Substitutions in a nanobody against a Bacteroides UPF0033 protein

The target is a UPF0033 domain-containing protein from Bacteroides, possibly a single domain of it: MKTINTCEEIRYNPLVPAVAAIATAKPGESIKIIMNDSSAFSDIKAYLSEQKIGFREIYDGEKMSLEFTKHEAI

The starting nanobody, numbered sequentially along the chain, is: EVQLVESGGGLVQPGGSLRLSCTASGMISGILEIGWYRQAPGNQRELAATIIGRTMRKYADSVKGRFTISRDKNTVYLQMNSLKPEDTAVYYCHLVGLDYDDEIPDYWGQGTQVTVSS

Backbone model:
Amino acid sequence: MKTINTCEEIRYNPLVPAVAAIATAKPGESIKIIMNDSSAFSDIKAYLSEQKIGFREIYDGEKMSLEFTKHEAI
Amino acid sequence: EVQLVESGGGLVQPGGSLRLSCTASGMISGILEIGWYRQAPGNQRELAATIIGRTMRKYADSVKGRFTISRDKNTVYLQMNSLKPEDTAVYYCHLVGLDYDDEIPDYWGQGTQVTVSS
């Protein structure tokens, strides 16, 4: 599982590294995106839903995570 | 290696409109973000409007309803309506790319001045 932590990103909106992780994921690869911004978290959930990608939400204290598996485009 | 060419700035009266454009050229695997940041004298550079991925449009609260960002291939446009003196700033095109090594390089334009006065 590839883990992307956006909580320490200071150069970009935290959505940028999250979108990069989605774009670079290989078919069958499982991705975990860790965020601490609830607005960005909501935006990424909508982004994945729009693309028909199923995901799990994981809450661990102040951190929010999405886990999903990249599938081939249909 | 990526070059950003900005145009469309200028002097405009309050209530007026301007349309900024920025065209990206050069070799890049993909575009993760392209949009506009602005910097007024004495202030830090701040987001005005940007497109993240292909569909996520984000605006600063101060410009919502007045600015519209759009993209056509490697060109991003910012339609600025109902301009206020507070919008006076240098507007910088910003691109965050994805290169072939999965690095996320970013690029800035030279800036275009927008002045809303008299």

All structures and binding effects here come from computed models of the complex, and none has been measured.

Should we expect L32V and E33V together to boost binding? In the binder's CDR1 loop, Leu32 rests against target Val16 and Ala20, and Glu33 also meets Val16.

Result: No, expect a decline. The design has no reliable predicted placement on the target. Shorter side chains may cover the helix around Val16 less well, though neither substitution can be blamed alone. The starting nanobody remains the template, meaning the best design so far and the basis for the next.

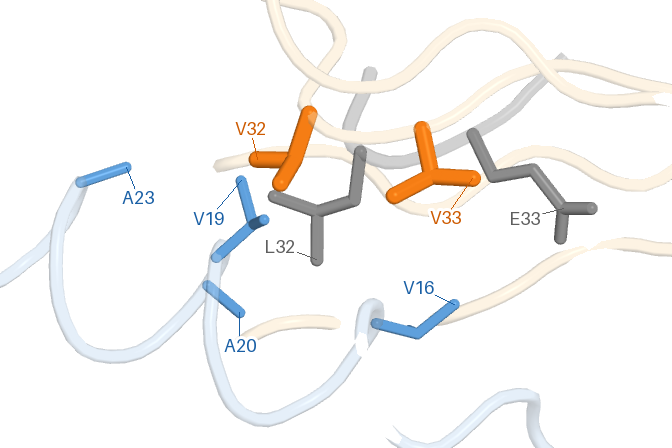
L32V and E33V near target Val16, Val19, Ala20 and Ala23, with old side chains in gray, new ones in orange and target residues in blue. In every panel, a dashed line is a polar contact in that particular model; a bond that most other predictions lack is treated as absent in the text.

Does the T55K design gain or lose affinity? Binder Thr55, in CDR2, only grazes target Tyr47 and Glu50.

Result: It loses predicted affinity. A lysine might in principle pair with Glu50, but the modelled pose is too uncertain to show any such pairing. One possibility is that a long, flexible side chain fits this edge less well than compact threonine.

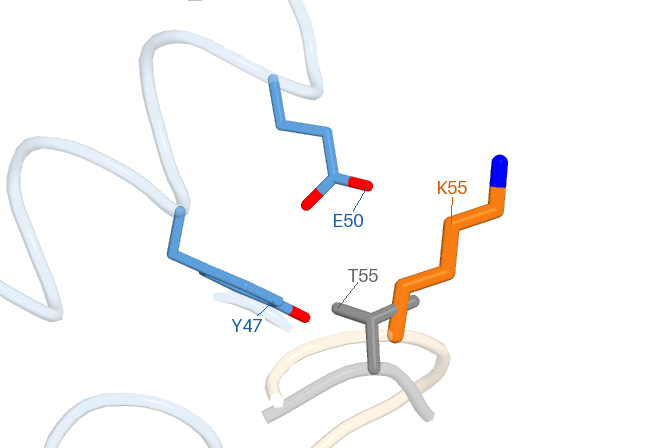
T55K beside target Tyr47 and Glu50.

How would R54D and K58L, both in CDR2, change the interaction? Binder Arg54 has no consistent partner on the target, while Lys58 lies against target Leu15 and forms a salt bridge with Asp43.

Result: They are predicted to strengthen it, and both enter the template. Asp54 has no consistent partner either, and Leu58 keeps the Leu15 contact without the salt bridge. Leucine may be a better match for that hydrophobic neighbor, but the charge reversal at position 54 could also contribute.

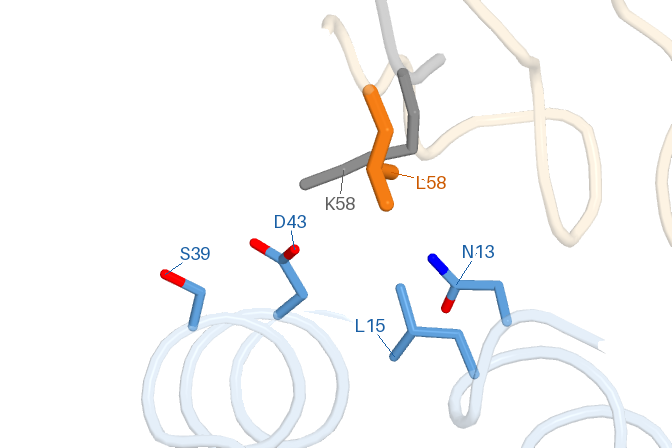
K58L with target Asn13, Leu15, Ser39 and Asp43.

Does V96G hurt binding? Binder Val96, in CDR3, sits against target Tyr12 and Val16.

Result: Yes, predicted binding suffers badly, and no dependable pose emerges. Glycine has no side chain to offer these residues and makes the backbone more flexible, so it probably leaves a hydrophobic gap and may loosen the base of the loop.

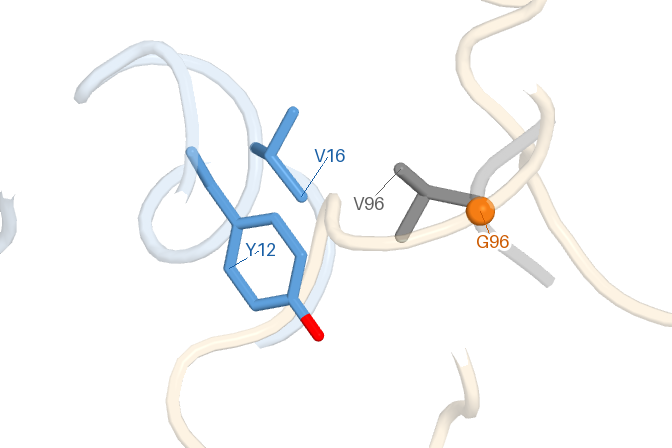
V96G near target Tyr12 and Val16, with the variant overlaid on the earlier design's pose.

Is L98Y likely to boost binding? Binder Leu98, also in CDR3, touches target Thr24.

Result: No, a decline is expected. Tyr98 keeps Thr24 and reaches target Ala23 too, so the contacts alone do not explain the loss. A rigid aromatic ring may suit this part of the helix less well than leucine does.

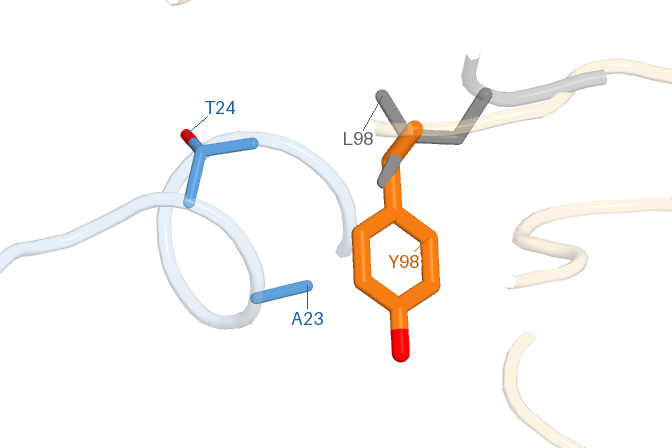
L98Y beside target Ala23 and Thr24.

Does M56H raise or lower affinity? In the template, CDR2 residue Met56 lies against target Leu15, Asp43 and Tyr47.

Result: It lowers the computed affinity. His56 keeps Tyr47, meets target Ala46 and hydrogen bonds to Glu50, but leaves Leu15 and Asp43. Binder Ile52 also loses target Asn13, and binder Val96 loses target Tyr12. The new polar bond apparently cannot replace the packing of a flexible, hydrophobic methionine.

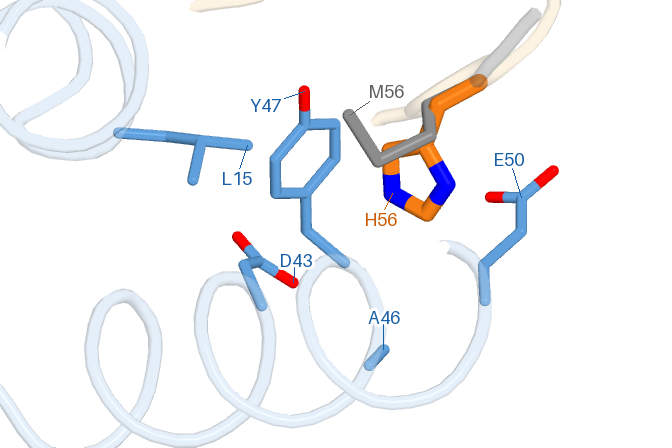
M56H with target Leu15, Asp43, Ala46, Tyr47 and Glu50, with the old binder overlaid on the new pose.

What would G53M and I104F do to the interaction? Binder Gly53, in CDR2, brushes target Val19 and Tyr47. In CDR3, Ile104 leans on target Tyr12 and makes a backbone hydrogen bond to it.

Result: They would weaken it, according to the prediction. Met53 reaches target Val19 and Ala23, while Phe104 stays against Tyr12 but moves its backbone bond to target Arg11. Binder Thr55 gains a hydrogen bond to Tyr47, Met56 trades target Leu15 and Asp43 for Val19, and Ile52 loses target Asn13. The added bulk seems to shift CDR2, though either substitution could be responsible.

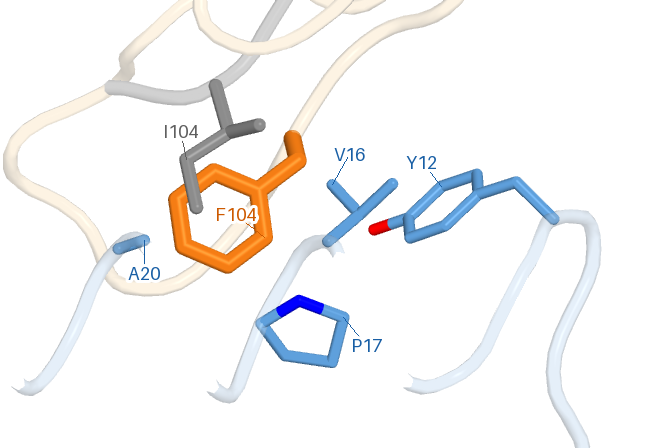
I104F among target Tyr12, Val16, Pro17 and Ala20.

Does G97M harm binding? Binder Gly97 sits in CDR3 between Val96 and Leu98, with no stable target contact of its own.

Result: No, it is predicted to help, and Met97 joins the template. The methionine makes no stable target contact either, so direct packing does not account for the gain. Replacing a flexible glycine might steady the loop that presents its neighbors.

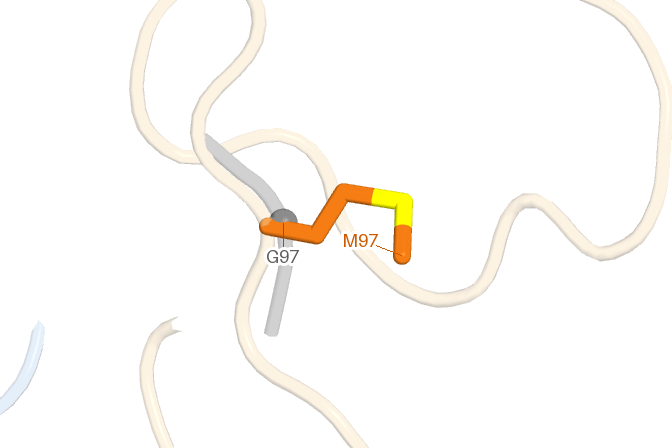
G97M, with no target residue near enough to be drawn.

Should we expect a boost from I52Q with I104M? Binder Ile52, in CDR2, contacts target Asn13, Leu15 and Val16. Binder Ile104 now touches target Ala20 as well as Tyr12, and still has its backbone bond to Tyr12.

Result: No, expect a steep decline. Gln52 retains only Leu15, and Met104 loses its hold on Tyr12, merely skimming target Val16, Pro17 and Ala20. Binder His94 picks up Tyr12. The branched, nonpolar isoleucines probably fit this surface more snugly, but their separate contributions are unknown.

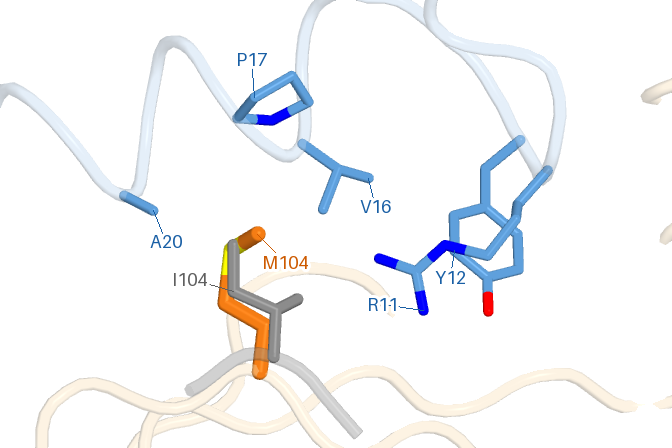
I104M with target Arg11, Tyr12, Val16, Pro17 and Ala20.

Does a design with G53W and L98F gain or lose affinity? Binder Gly53 lies just within reach of target Val19 and Tyr47, and binder Leu98 rests on target Thr24.

Result: It loses a great deal of predicted affinity. Trp53 spreads over target Val19, Ala23 and Thr24, and Phe98 keeps Thr24. Binder Ile52 swaps target Asn13 for Val19, and Thr55 packs and hydrogen bonds with Tyr47. In CDR3, Asp102 leaves Thr24 and Ile104 loses its backbone bond to target Tyr12. Making room for two rings may disturb both loops.

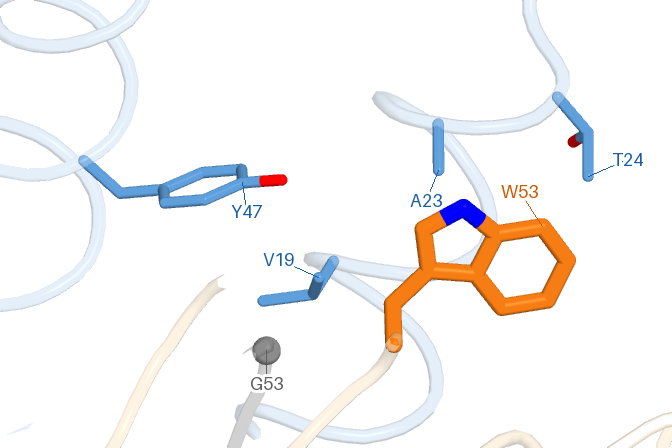
G53W with target Val19, Ala23, Thr24 and Tyr47.

How would T55Q change the interaction? In the template, Thr55 makes only a glancing contact with target Tyr47.

Result: It is expected to weaken it. Gln55 finds no lasting partner on the target. So faint a lost contact explains little, but lysine also fared worse here, which suggests that this turn of CDR2 prefers a short side chain.

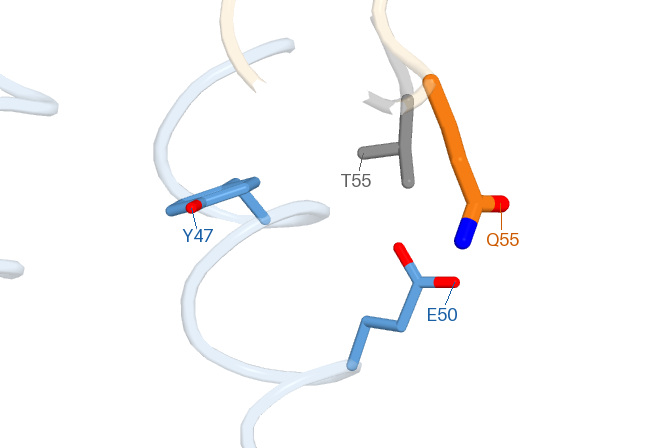
T55Q near target Tyr47 and Glu50.

Does D102E hurt binding? Binder Asp102, in CDR3, lies against target Thr24.

Result: No, predicted binding is essentially unchanged. Glu102 keeps the same charge and the same contact, so there seems to be room for one more methylene group. The template retains Asp102.

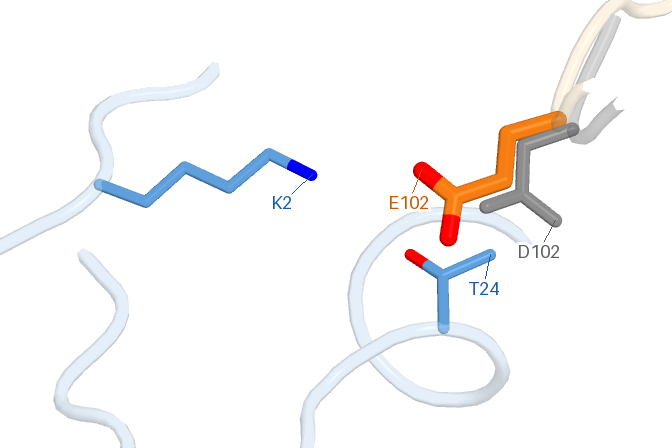
D102E with target Lys2 and Thr24.

Are G53L and L58F together likely to boost binding? Binder Gly53 lightly touches target Val19 and Tyr47, while binder Leu58 sits against target Leu15.

Result: No, a large decline is expected. Leu53 presses against Val19 and Tyr47, and Phe58 touches Leu15 and target Asp43. Binder Tyr37 gains a hydrogen bond to the backbone of target Asn13, and binder His94 meets target Tyr12. Within CDR2, however, Ile52 trades Asn13 for Val19, and Met56 loses Leu15 and Asp43. The larger side chains may be displacing their neighbors.

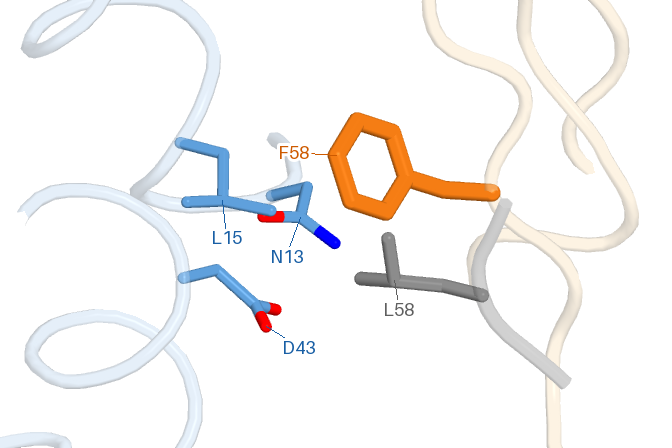
L58F beside target Asn13, Leu15 and Asp43.

Does L98F alone gain or lose affinity relative to the template? It replaces the CDR3 leucine that contacts target Thr24.

Result: Modelled affinity falls sharply. Phe98 moves to target Ala23, and binder Asp102 also loses Thr24. Elsewhere on the binder, Ile52 exchanges target Asn13 for Val19, while His94 and Val96 gain target Tyr12 and Val16, respectively. With tyrosine also unfavorable, aromatic rings appear to be a poor shape for position 98.

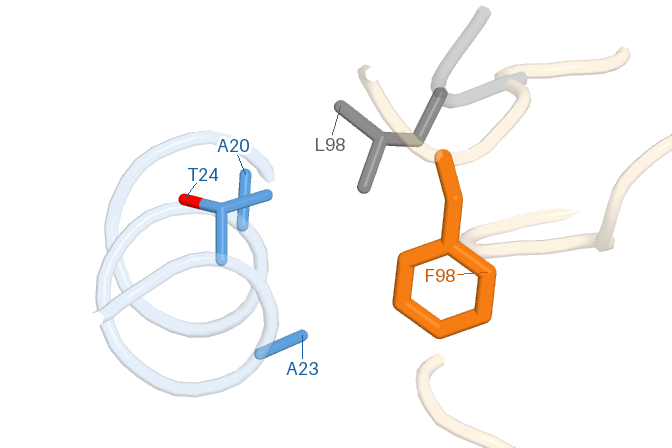
L98F with target Ala20, Ala23 and Thr24.

What would G53L do by itself? Binder Gly53 has no side chain and makes only marginal contact with target Val19 and Tyr47.

Result: It would greatly weaken the predicted interaction. Leu53 touches Val19, as does binder Ile52, and binder His94 gains target Tyr12. But binder Ile52, Met56 and Leu98 lose target Asn13, Asp43 and Thr24, respectively. Every design with a larger residue at 53 fares worse and loses the Ile52 contact with Asn13, so glycine probably lets CDR2 sit close or adopt a shape that bulky residues disrupt.

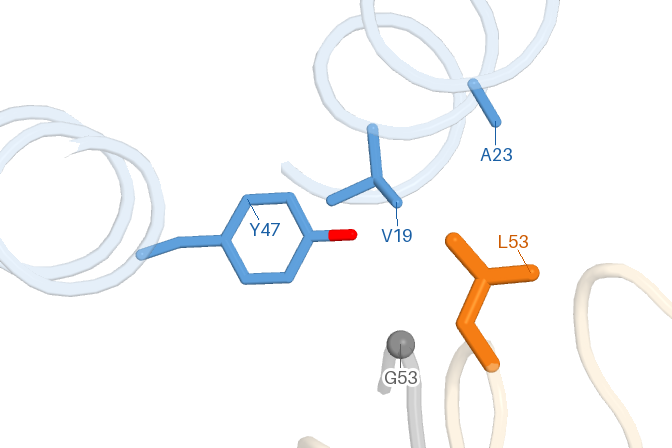
G53L with target Val19, Ala23 and Tyr47.

Does P105V hurt binding? Binder Pro105, in CDR3, just skims target Tyr12.

Result: No, it helps in the prediction and is carried forward. Val105 touches Tyr12 just as lightly, while neighboring Ile104 gains target Val16 and gives up its backbone bond to Tyr12. Removing the proline ring may free the backbone so that Ile104 settles farther onto the hydrophobic helix face.

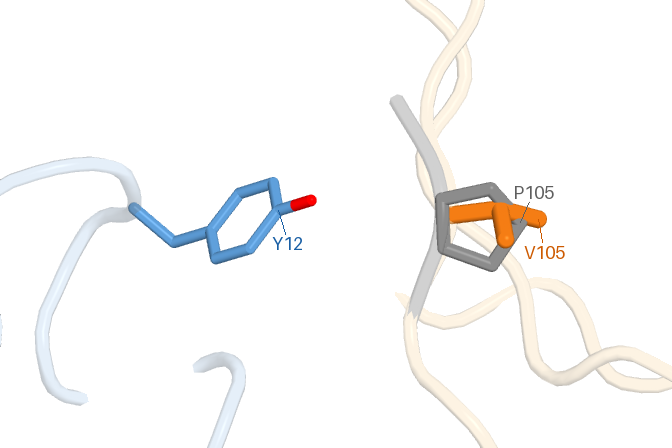
P105V beside target Tyr12.

The best design carries R54D, K58L, G97M and P105V. It is predicted to bind far better than the starting nanobody, with moderate confidence in the modelled interface. Its sequence is: EVQLVESGGGLVQPGGSLRLSCTASGMISGILEIGWYRQAPGNQRELAATIIGDTMRLYADSVKGRFTISRDKNTVYLQMNSLKPEDTAVYYCHLVMLDYDDEIVDYWGQGTQVTVSS

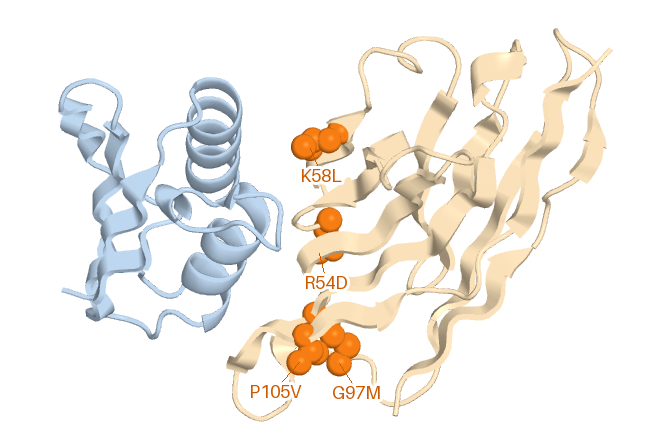
The final complex, with the target in pale blue, the binder in pale orange and side chains that differ from the start as orange spheres.

The predictions favor a binder that covers the target's hydrophobic helix face, from Leu15 to Ala20, and the adjoining loop residue Tyr12 with medium-sized, mostly nonpolar side chains. In CDR1, Leu32 and Glu33 cover target Val16. In CDR2, Ile52, Met56 and Leu58 gather around target Leu15, with the methionine extending to target Asp43 and Tyr47. In CDR3, Val96, Ile104 and Asp106 hold target Tyr12, and the acidic Asp106 forms a salt bridge with target Arg11. Binder Leu98 and Asp102 meet target Thr24, and glutamate serves about equally well at 102.

Around these contacts, the models favor glycine at binder position 53, compact threonine at 55, and methionine at 97 and valine at 105, the last two perhaps acting through loop shape. They disfavor bulk at 53, long polar side chains at 55, histidine at 56, glycine at 96 and aromatic rings at 98. Replacing Leu32 with Glu33, or Ile52 with Ile104, as a pair of positions also fares worse for the residues tried. Across these designs, an added contact or hydrogen bond tends not to help predicted binding when it comes at the expense of existing packing.